# Side-chain replacements in a minibinder against a LAGLIDADG protein

The target was a homing endonuclease LAGLIDADG domain-containing protein from Actinomycetota.

Target sequence: MARRAGRLHVAGAMLYWAEGDKGSRNSARLTNSDPDLLVMFVRFLRTYFELPNEKLRVTCNLFADHLDRQVEIEQFWLDLLELPRTCLCKSSVNVYSKYSQKKRRNKLPYGTTRVGVNSTQVVQSIYGSIQEYGGFERPDWLD

Starting binder sequence: MSLREQLARMFREVAAILLRIKSSKEISRRLDRLLRSFHNPKVRKVLRRIIKAIRQVLREEEEQ

Here is the predicted structure of the unmutated complex.
């Protein structure tokens, strides 16, 4: 990012470094359960890449004990991210999940959600920012 | 904890600090505290580079 190095840009690059999908050269995607992180990632994308809503895709990942709340959970994420339901992809439901301790249920009340954009330009810009801030050489991704 | 896991945790903490704290002074102080919480030299080296970059960004924001 040659023009803007504000704190949101650093935060977005760091988050993508930590938790983003780094296996695709054509899609920038972040999956997380933390609402604040997903809000920040969408704001990062909007701020630095001028993306219209129809470029963004949301996929909710639910467990079996979320099924009776599926529409509620989907709408929670869409409202939070200020995105229309047309951005929502078919939700992934793990119907094979075994009964877990009550602690697991309480940790992920809204499951996880993936937010992404299919754009080579966005991916290349994020990778360049990661290299600039961390001093890493391409193709020397950590590992 | 593996090197990769330590770096991921460090990056996540940096992002959280930048998102949730408005004051540049407090951000800088929290980043110094974060640095002291890691003992692996490779993690510390990367974090020092990131802190330097963040401080420059914060100075530029204050000048605007």
């Amino acid at each position: 990012m040659a023009r803007r190095a504000g704190r949101l840009h650093v935060a977005g690059a760091m988050l993508y470094w930590a938790e983003g999908d780094k296996g695709s050269r054509n899609s920038a995607r972040l999956t997380n359960s933390d609402p604040d992180l997903l809000v920040m990632f969408v704001r990062f994308l909007r701020t630095y890449f001028e993306l219209p809503n129809e470029k963004l895709r949301v996929t909710c990942n639910l467990f079996a004990d979320h099924l009776d709340r599926q529409v509620e959970i989907e709408q929670f994420w869409l409202d939070l991210l200020e995105l229309p339901r047309t951005c929502l992809c078919k939700s992934s439901v793990n119907v094979y999940s075994k009964y877990s301790q009550k602690k697991r249920r309480n940790k992920l009340p809204y499951g996880t959600t993936r937010v992404g954009v299919n754009s080579t330009q966005v991916v290349q810009s994020i990778y360049g920012s990661i290299q600039e801030y961390g001093g890493f050489e391409r193709p020397d991704w950590l590992d | 904890m593996s090197l990769r896991e330590q770096l991921a945790r460090m990056f996540r903490e940096v992002a959280a600090i930048l998102l949730r704290i408005k004051s540049s002074k407090e951000i800088s102080r929290r980043l110094d505290r974060l640095l002291r919480s890691f003992h692996n030299p490779k993690v510390r080296k990367v974090l020092r580079r990131i802190i330097k970059a963040i401080r420059q960004v914060l100075r530029e924001e204050e000048e605007q």

All structures and binding effects described here were computed and would need confirming by experiment.

## 1. R49K

R49K, in binder helix 3, made predicted binding much weaker than that of the starting design, the initial baseline. Arg49 had only grazed target Tyr133, Gly134 and Gly135, yet the variant could not be placed reliably on the target. Such light contacts did not explain the loss.

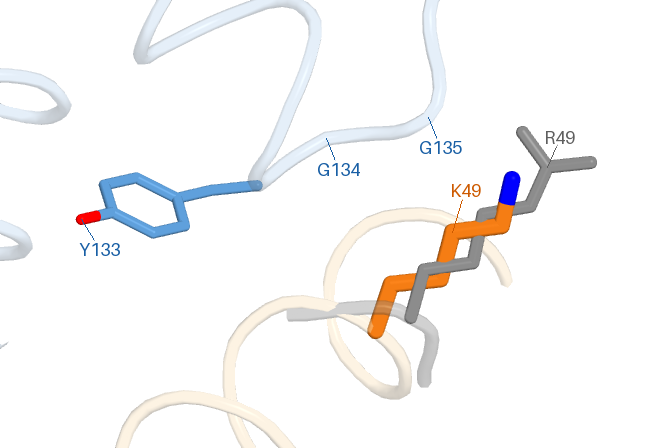
R49K near target Tyr133, Gly134 and Gly135, with the old side chain gray, the new one orange and target residues blue. The close-ups each come from a single predicted structure, whose polar contacts are dashed; the text counts only contacts that most of the models share.

## 2. R12G

With R12G in helix 1, predicted affinity was far lower. Arg12 had packed against target Glu19 and formed a salt bridge with it; the variant had no dependable bound position. Glycine removed that side chain and may also have destabilized the helix.

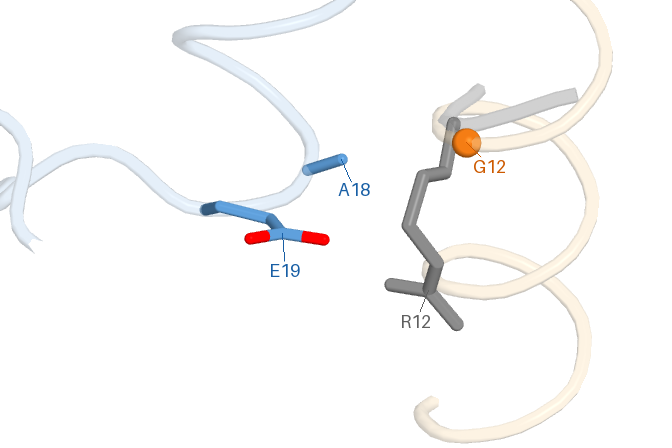
R12G laid onto the baseline pose, beside target Ala18 and Glu19.

## 3. E61D

The helix 3 replacement E61D was predicted to impair binding severely. Glu61 had held target Arg7 through packing, a salt bridge and a hydrogen bond to its backbone. No convincing complex emerged with aspartate, which kept the charge but was probably too short to reproduce this arrangement.

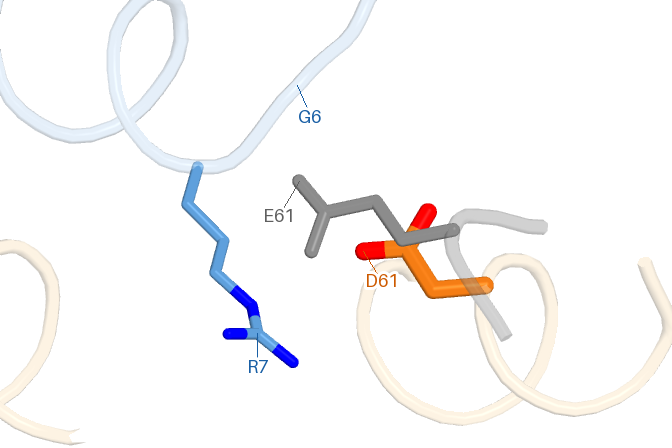
E61D beside target Gly6 and Arg7.

## 4. E61L

E61L underperformed the baseline in silico. Leu61 still lay against target Arg7 but could form neither polar interaction. Binder Leu58 gained packing against Arg7, and binder Arg49 against target Gly135. The retained and added packing may explain why leucine cost less than aspartate.

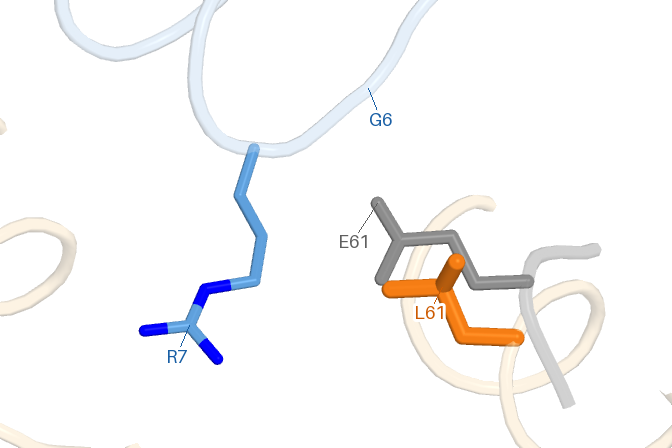
E61L with target Gly6 and Arg7.

## 5. R20M/I50Y

The modelled interaction became much weaker with R20M/I50Y. Arg20 in helix 1 had formed a salt bridge with target Asp34, while Ile50 in helix 3 had rested on target Met14 and Gly134. The variant's placement was uncertain; the lost charge, crowding by tyrosine or both could have been responsible.

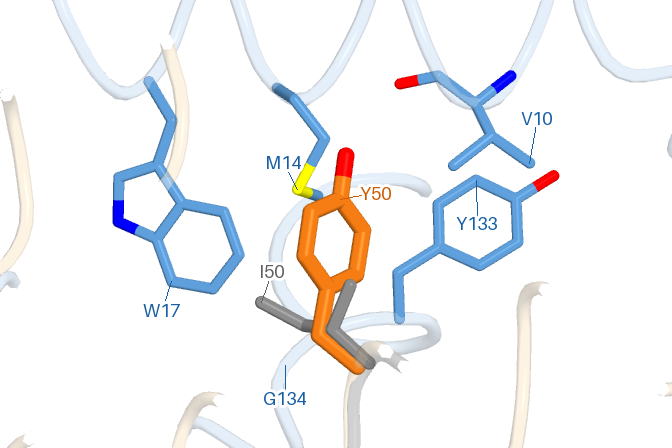
I50Y laid onto the baseline pose, among target Val10, Met14, Trp17, Tyr133 and Gly134.

## 6. I21K/R49K

I21K/R49K sharply lowered predicted affinity. The backbone of Ile21, in a binder loop, had hydrogen-bonded to target Arg7, but the variant gave no trustworthy bound structure. Because R49K alone had caused a large loss, the effect of Lys21 remained unknown.

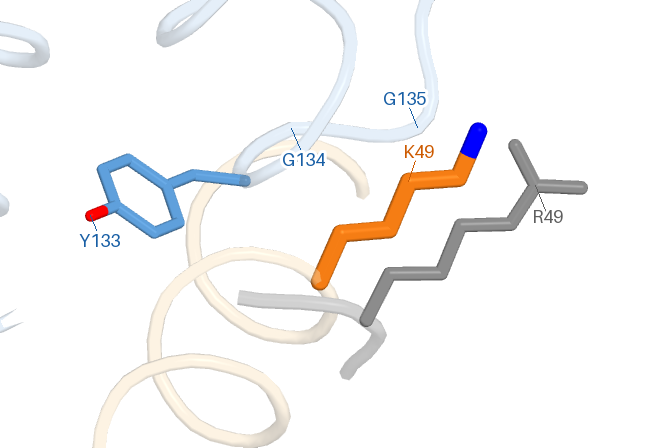
R49K alongside target Tyr133, Gly134 and Gly135.

## 7. L7M/R12L

L7M/R12L, both in helix 1, made predicted binding much stronger and became the baseline. Met7 reached target Trp17, whereas Leu7 had lacked a steady partner. Leu12 gave up the salt bridge to target Glu19 but packed against both that residue and Ala18. The charge pair was thus dispensable, and this patch appeared to suit nonpolar packing, although the two replacements were not separated here.

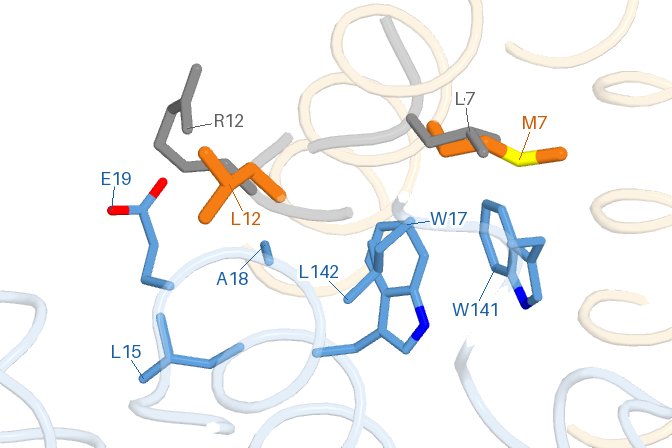
L7M/R12L near target Trp17, Ala18 and Glu19.

## 8. R4K/S24L

Predicted affinity was far lower for R4K/S24L. In helix 1, Lys4 lost arginine's faint contact with target Asp143; in helix 2, Leu24 only brushed target Arg7, as serine had. Binder Ala53 gained packing against target Tyr133, but the backbone hydrogen bond from binder Lys22 to Arg7 disappeared, possibly reflecting a costly shift in the loop.

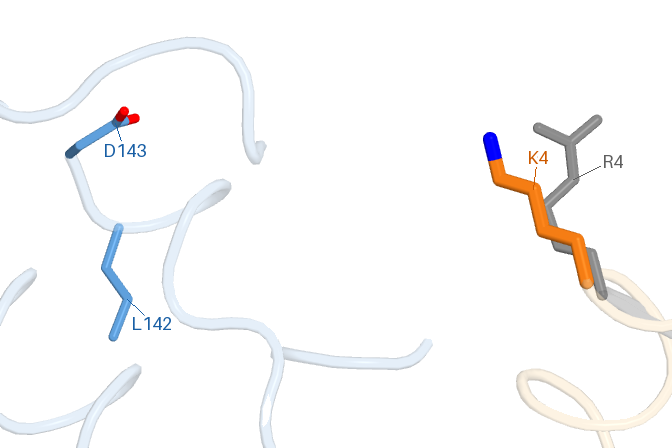
R4K beside target Leu142 and Asp143.

## 9. L12G/V46I

L12G/V46I weakened the modelled interaction. Gly12 kept only a trace of contact with target Ala18, and packing was lost between binder Met7 and target Trp17 and between binder Ala15 and target Ala11. In helix 3, Ile46 added target Gly134 to valine's contact with Phe136. This and other new contacts apparently did not offset the losses along helix 1.

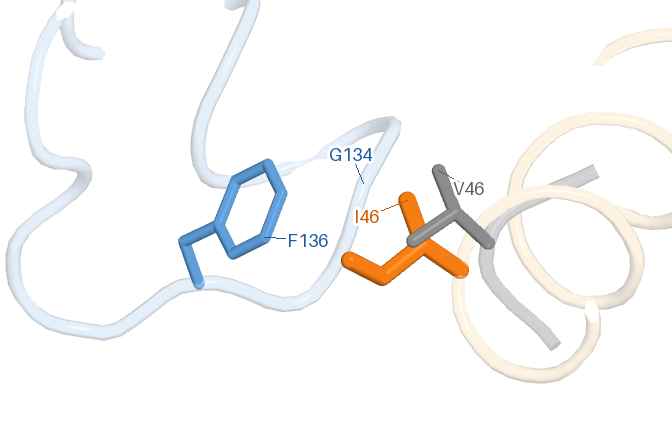
V46I with target Gly134 and Phe136.

## 10. F11R

F11R, in helix 1, left predicted binding about the same and was not retained. Arg11 preserved packing against target Met14 and Trp17 while exchanging Phe136 for Ala18, its long aliphatic stem perhaps standing in for the ring. Binder Met7 lost target Trp17, but new contacts from binder Val46, Ala53 and Val57 may have compensated.

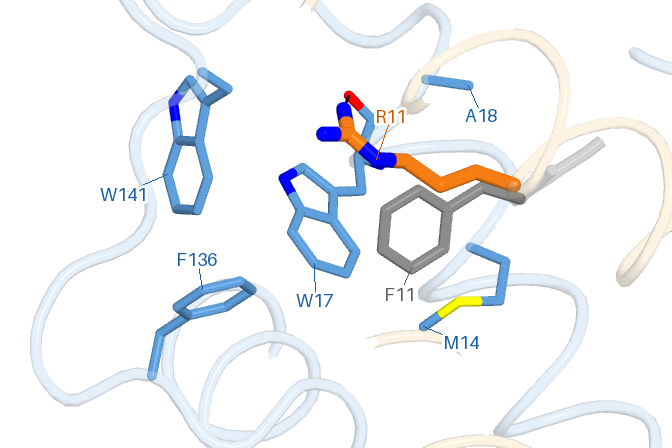
F11R among target Met14, Trp17, Ala18 and Phe136.

## 11. M7L/V46I

M7L/V46I roughly matched the baseline in silico and was not carried forward. Leu7 lay against target Trp141 rather than Trp17, Ile46 kept valine's contact with target Phe136, and binder Arg4 gained packing against target Asp143. The tolerated reversion suggested that Leu12 had supplied most of the gain in variant 7, unless Ile46 masked a loss.

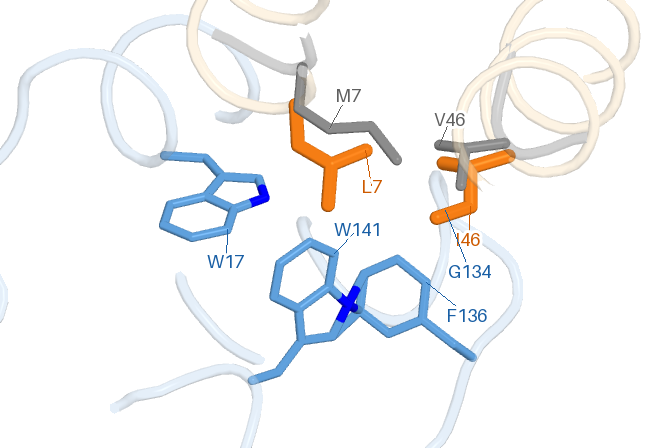
M7L/V46I near target Trp17, Gly134, Phe136 and Trp141.

## 12. E61N

With E61N, predicted binding was much weaker. Asn61 scarcely reached target Arg7, losing the salt bridge and the hydrogen bond to its backbone, and binder Met7 separated from target Trp17. Together with the aspartate and leucine variants, this suggested that position 61 needed both glutamate's reach and its charge.

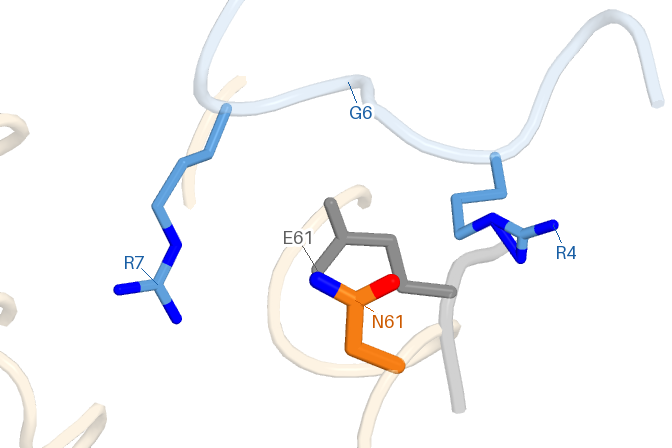
E61N beside target Arg4, Gly6 and Arg7.

## 13. A8I/F11W

The helix 1 pair A8I/F11W underperformed by a wide margin in silico. Ile8 packed against target Ala18, which alanine had only skimmed, and Trp11 added target Gly134 while keeping Met14, Trp17 and Phe136. These contacts did not account for the decline, though the extra bulk may have strained the fit.

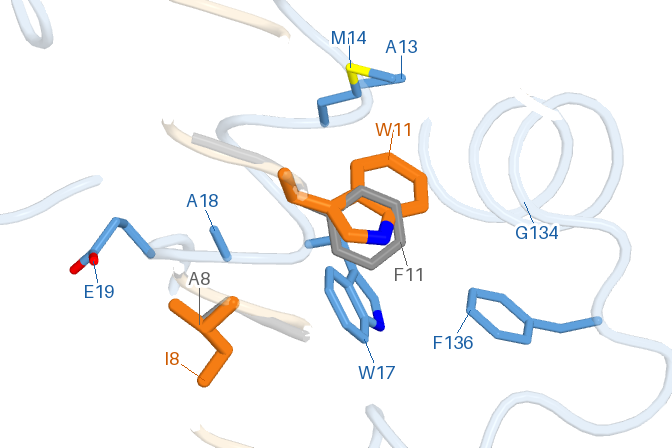
A8I/F11W among target Met14, Trp17, Ala18, Gly134 and Phe136.

## 14. R49N/V57I

R49N/V57I, both in helix 3, was predicted to improve binding and became the baseline. Where Arg49 had rested on target Gly135, Asn49 packed against Gly134 and hydrogen-bonded to its backbone. Ile57 kept valine's contact with target Gly6. Binder Ile50 and Ala53 gained packing against target Tyr133, and Ile50 also formed a backbone-to-backbone hydrogen bond with it. A short amide plausibly suited the accessible backbone of this glycine-containing stretch, but neither replacement was tested alone.

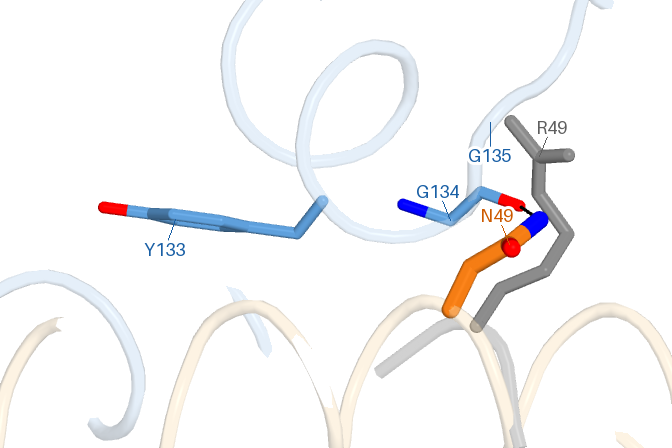
R49N beside target Tyr133, Gly134 and Gly135.

## 15. V46E/I57Q

V46E/I57Q gave far lower predicted affinity. Glu46 kept target Phe136 but lost Gly134, and binder Ile50 no longer packed against target Tyr133. Gln57 stayed on target Gly6 and added a hydrogen bond to its backbone. The cost of placing a carboxylate against an aromatic, nonpolar surface may have outweighed that bond, although Gln57 could also have contributed to the loss.

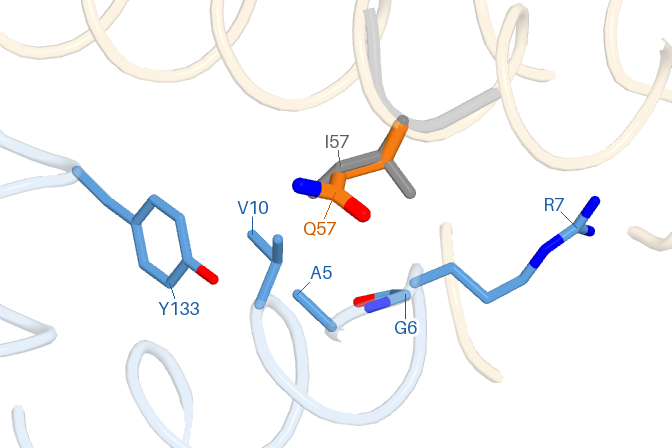
I57Q near target Ala5, Gly6, Arg7 and Val10.

## 16. A53N

The modelled interaction was essentially unchanged by A53N in helix 3, so alanine stayed. Asn53 retained packing against target Tyr133 and added a hydrogen bond to its backbone. That bond may only have repaid the cost of stripping water from the amide.

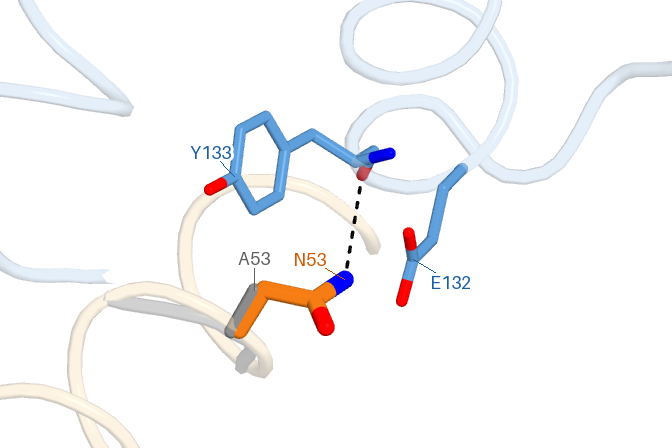
A53N with target Glu132 and Tyr133.

## 17. L19W

L19W, in helix 1, outperformed the baseline in silico and was carried forward. Leu19 had contacted only target Met40, whereas Trp19 spanned Leu8, Val39, Met40 and Arg43. The broad indole probably covered a largely nonpolar surface that leucine had left open. Nearby, binder Leu12 gained target Leu37, binder Ala15 gained Met40, and the backbone of binder Ile21 hydrogen-bonded to target Arg7.

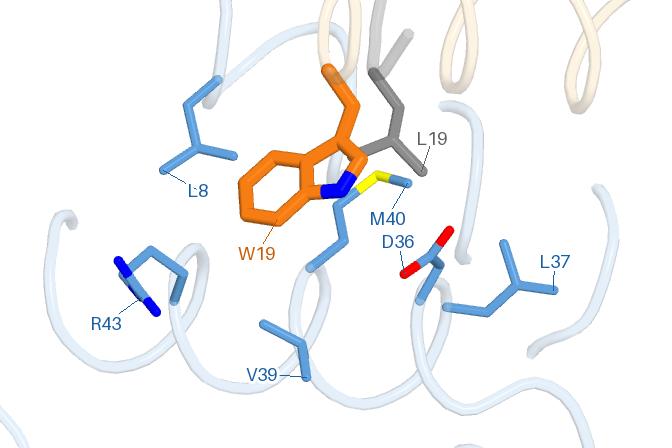
L19W among target Leu8, Val39, Met40 and Arg43.

## 18. M7K/V14I

Predicted affinity held about level with M7K/V14I in helix 1, and the baseline stood. Met7 had been in marginal contact with target Trp17; Lys7 instead packed against Trp141 and hydrogen-bonded to its backbone. Ile14 touched target Met14, as valine had. Binder Met10 and Phe11 also gained packing, again showing that extra contacts need not strengthen predicted binding.

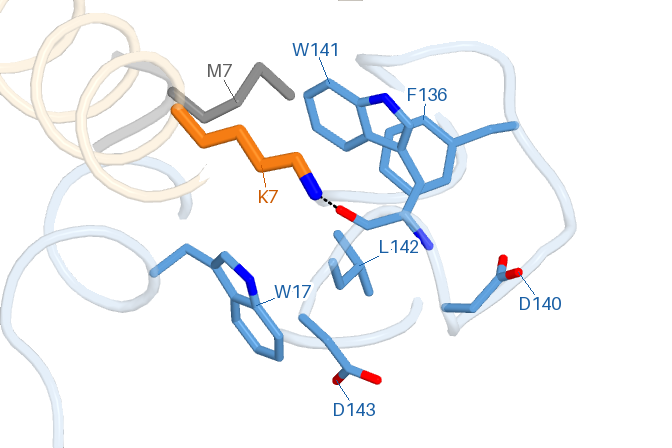
M7K near target Trp17 and Trp141.

## Resulting design and target preferences

The best design was variant 17, which carried L7M/R12L/L19W/R49N/V57I. Its interface was modelled with confidence, and its predicted binding was much stronger than that of the starting design.

Final binder sequence: MSLREQMARMFLEVAAILWRIKSSKEISRRLDRLLRSFHNPKVRKVLRNIIKAIRQILREEEEQ

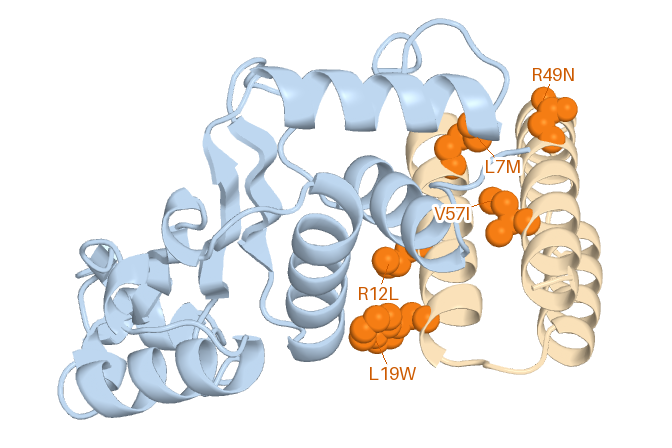
The final complex, with the target pale blue, the binder pale orange and side chains that differ from the start as orange spheres.

The predictions favored a largely nonpolar face on binder helix 1: leucine at 12 against target Ala18 and Leu37, and tryptophan at 19 over the patch around target Met40. Binder Phe11, Val14, Ala15 and Leu18 covered the target helix from Val10 to Trp17. Position 7 appeared permissive, and position 11 tolerated arginine.

On helix 3, the favored design placed aliphatic residues at 46, 50, 54 and 57 against target Phe136, Met14, Val10 and Gly6, respectively, with Asn49 bonding to the backbone of target Gly134. The clearest polar preference was for glutamate at 61, which held target Arg7 together with the backbone of binder Ile21 and Lys22. Binder Arg20 paired with target Asp36.

The predictions disfavored shortening or neutralizing Glu61, glycine at 12 and lysine at 49. Paired replacements argued less directly against added bulk at 8 and 11, tyrosine at 50, a negative charge at 46 and changes that loosened the binder loop's hold on target Arg7.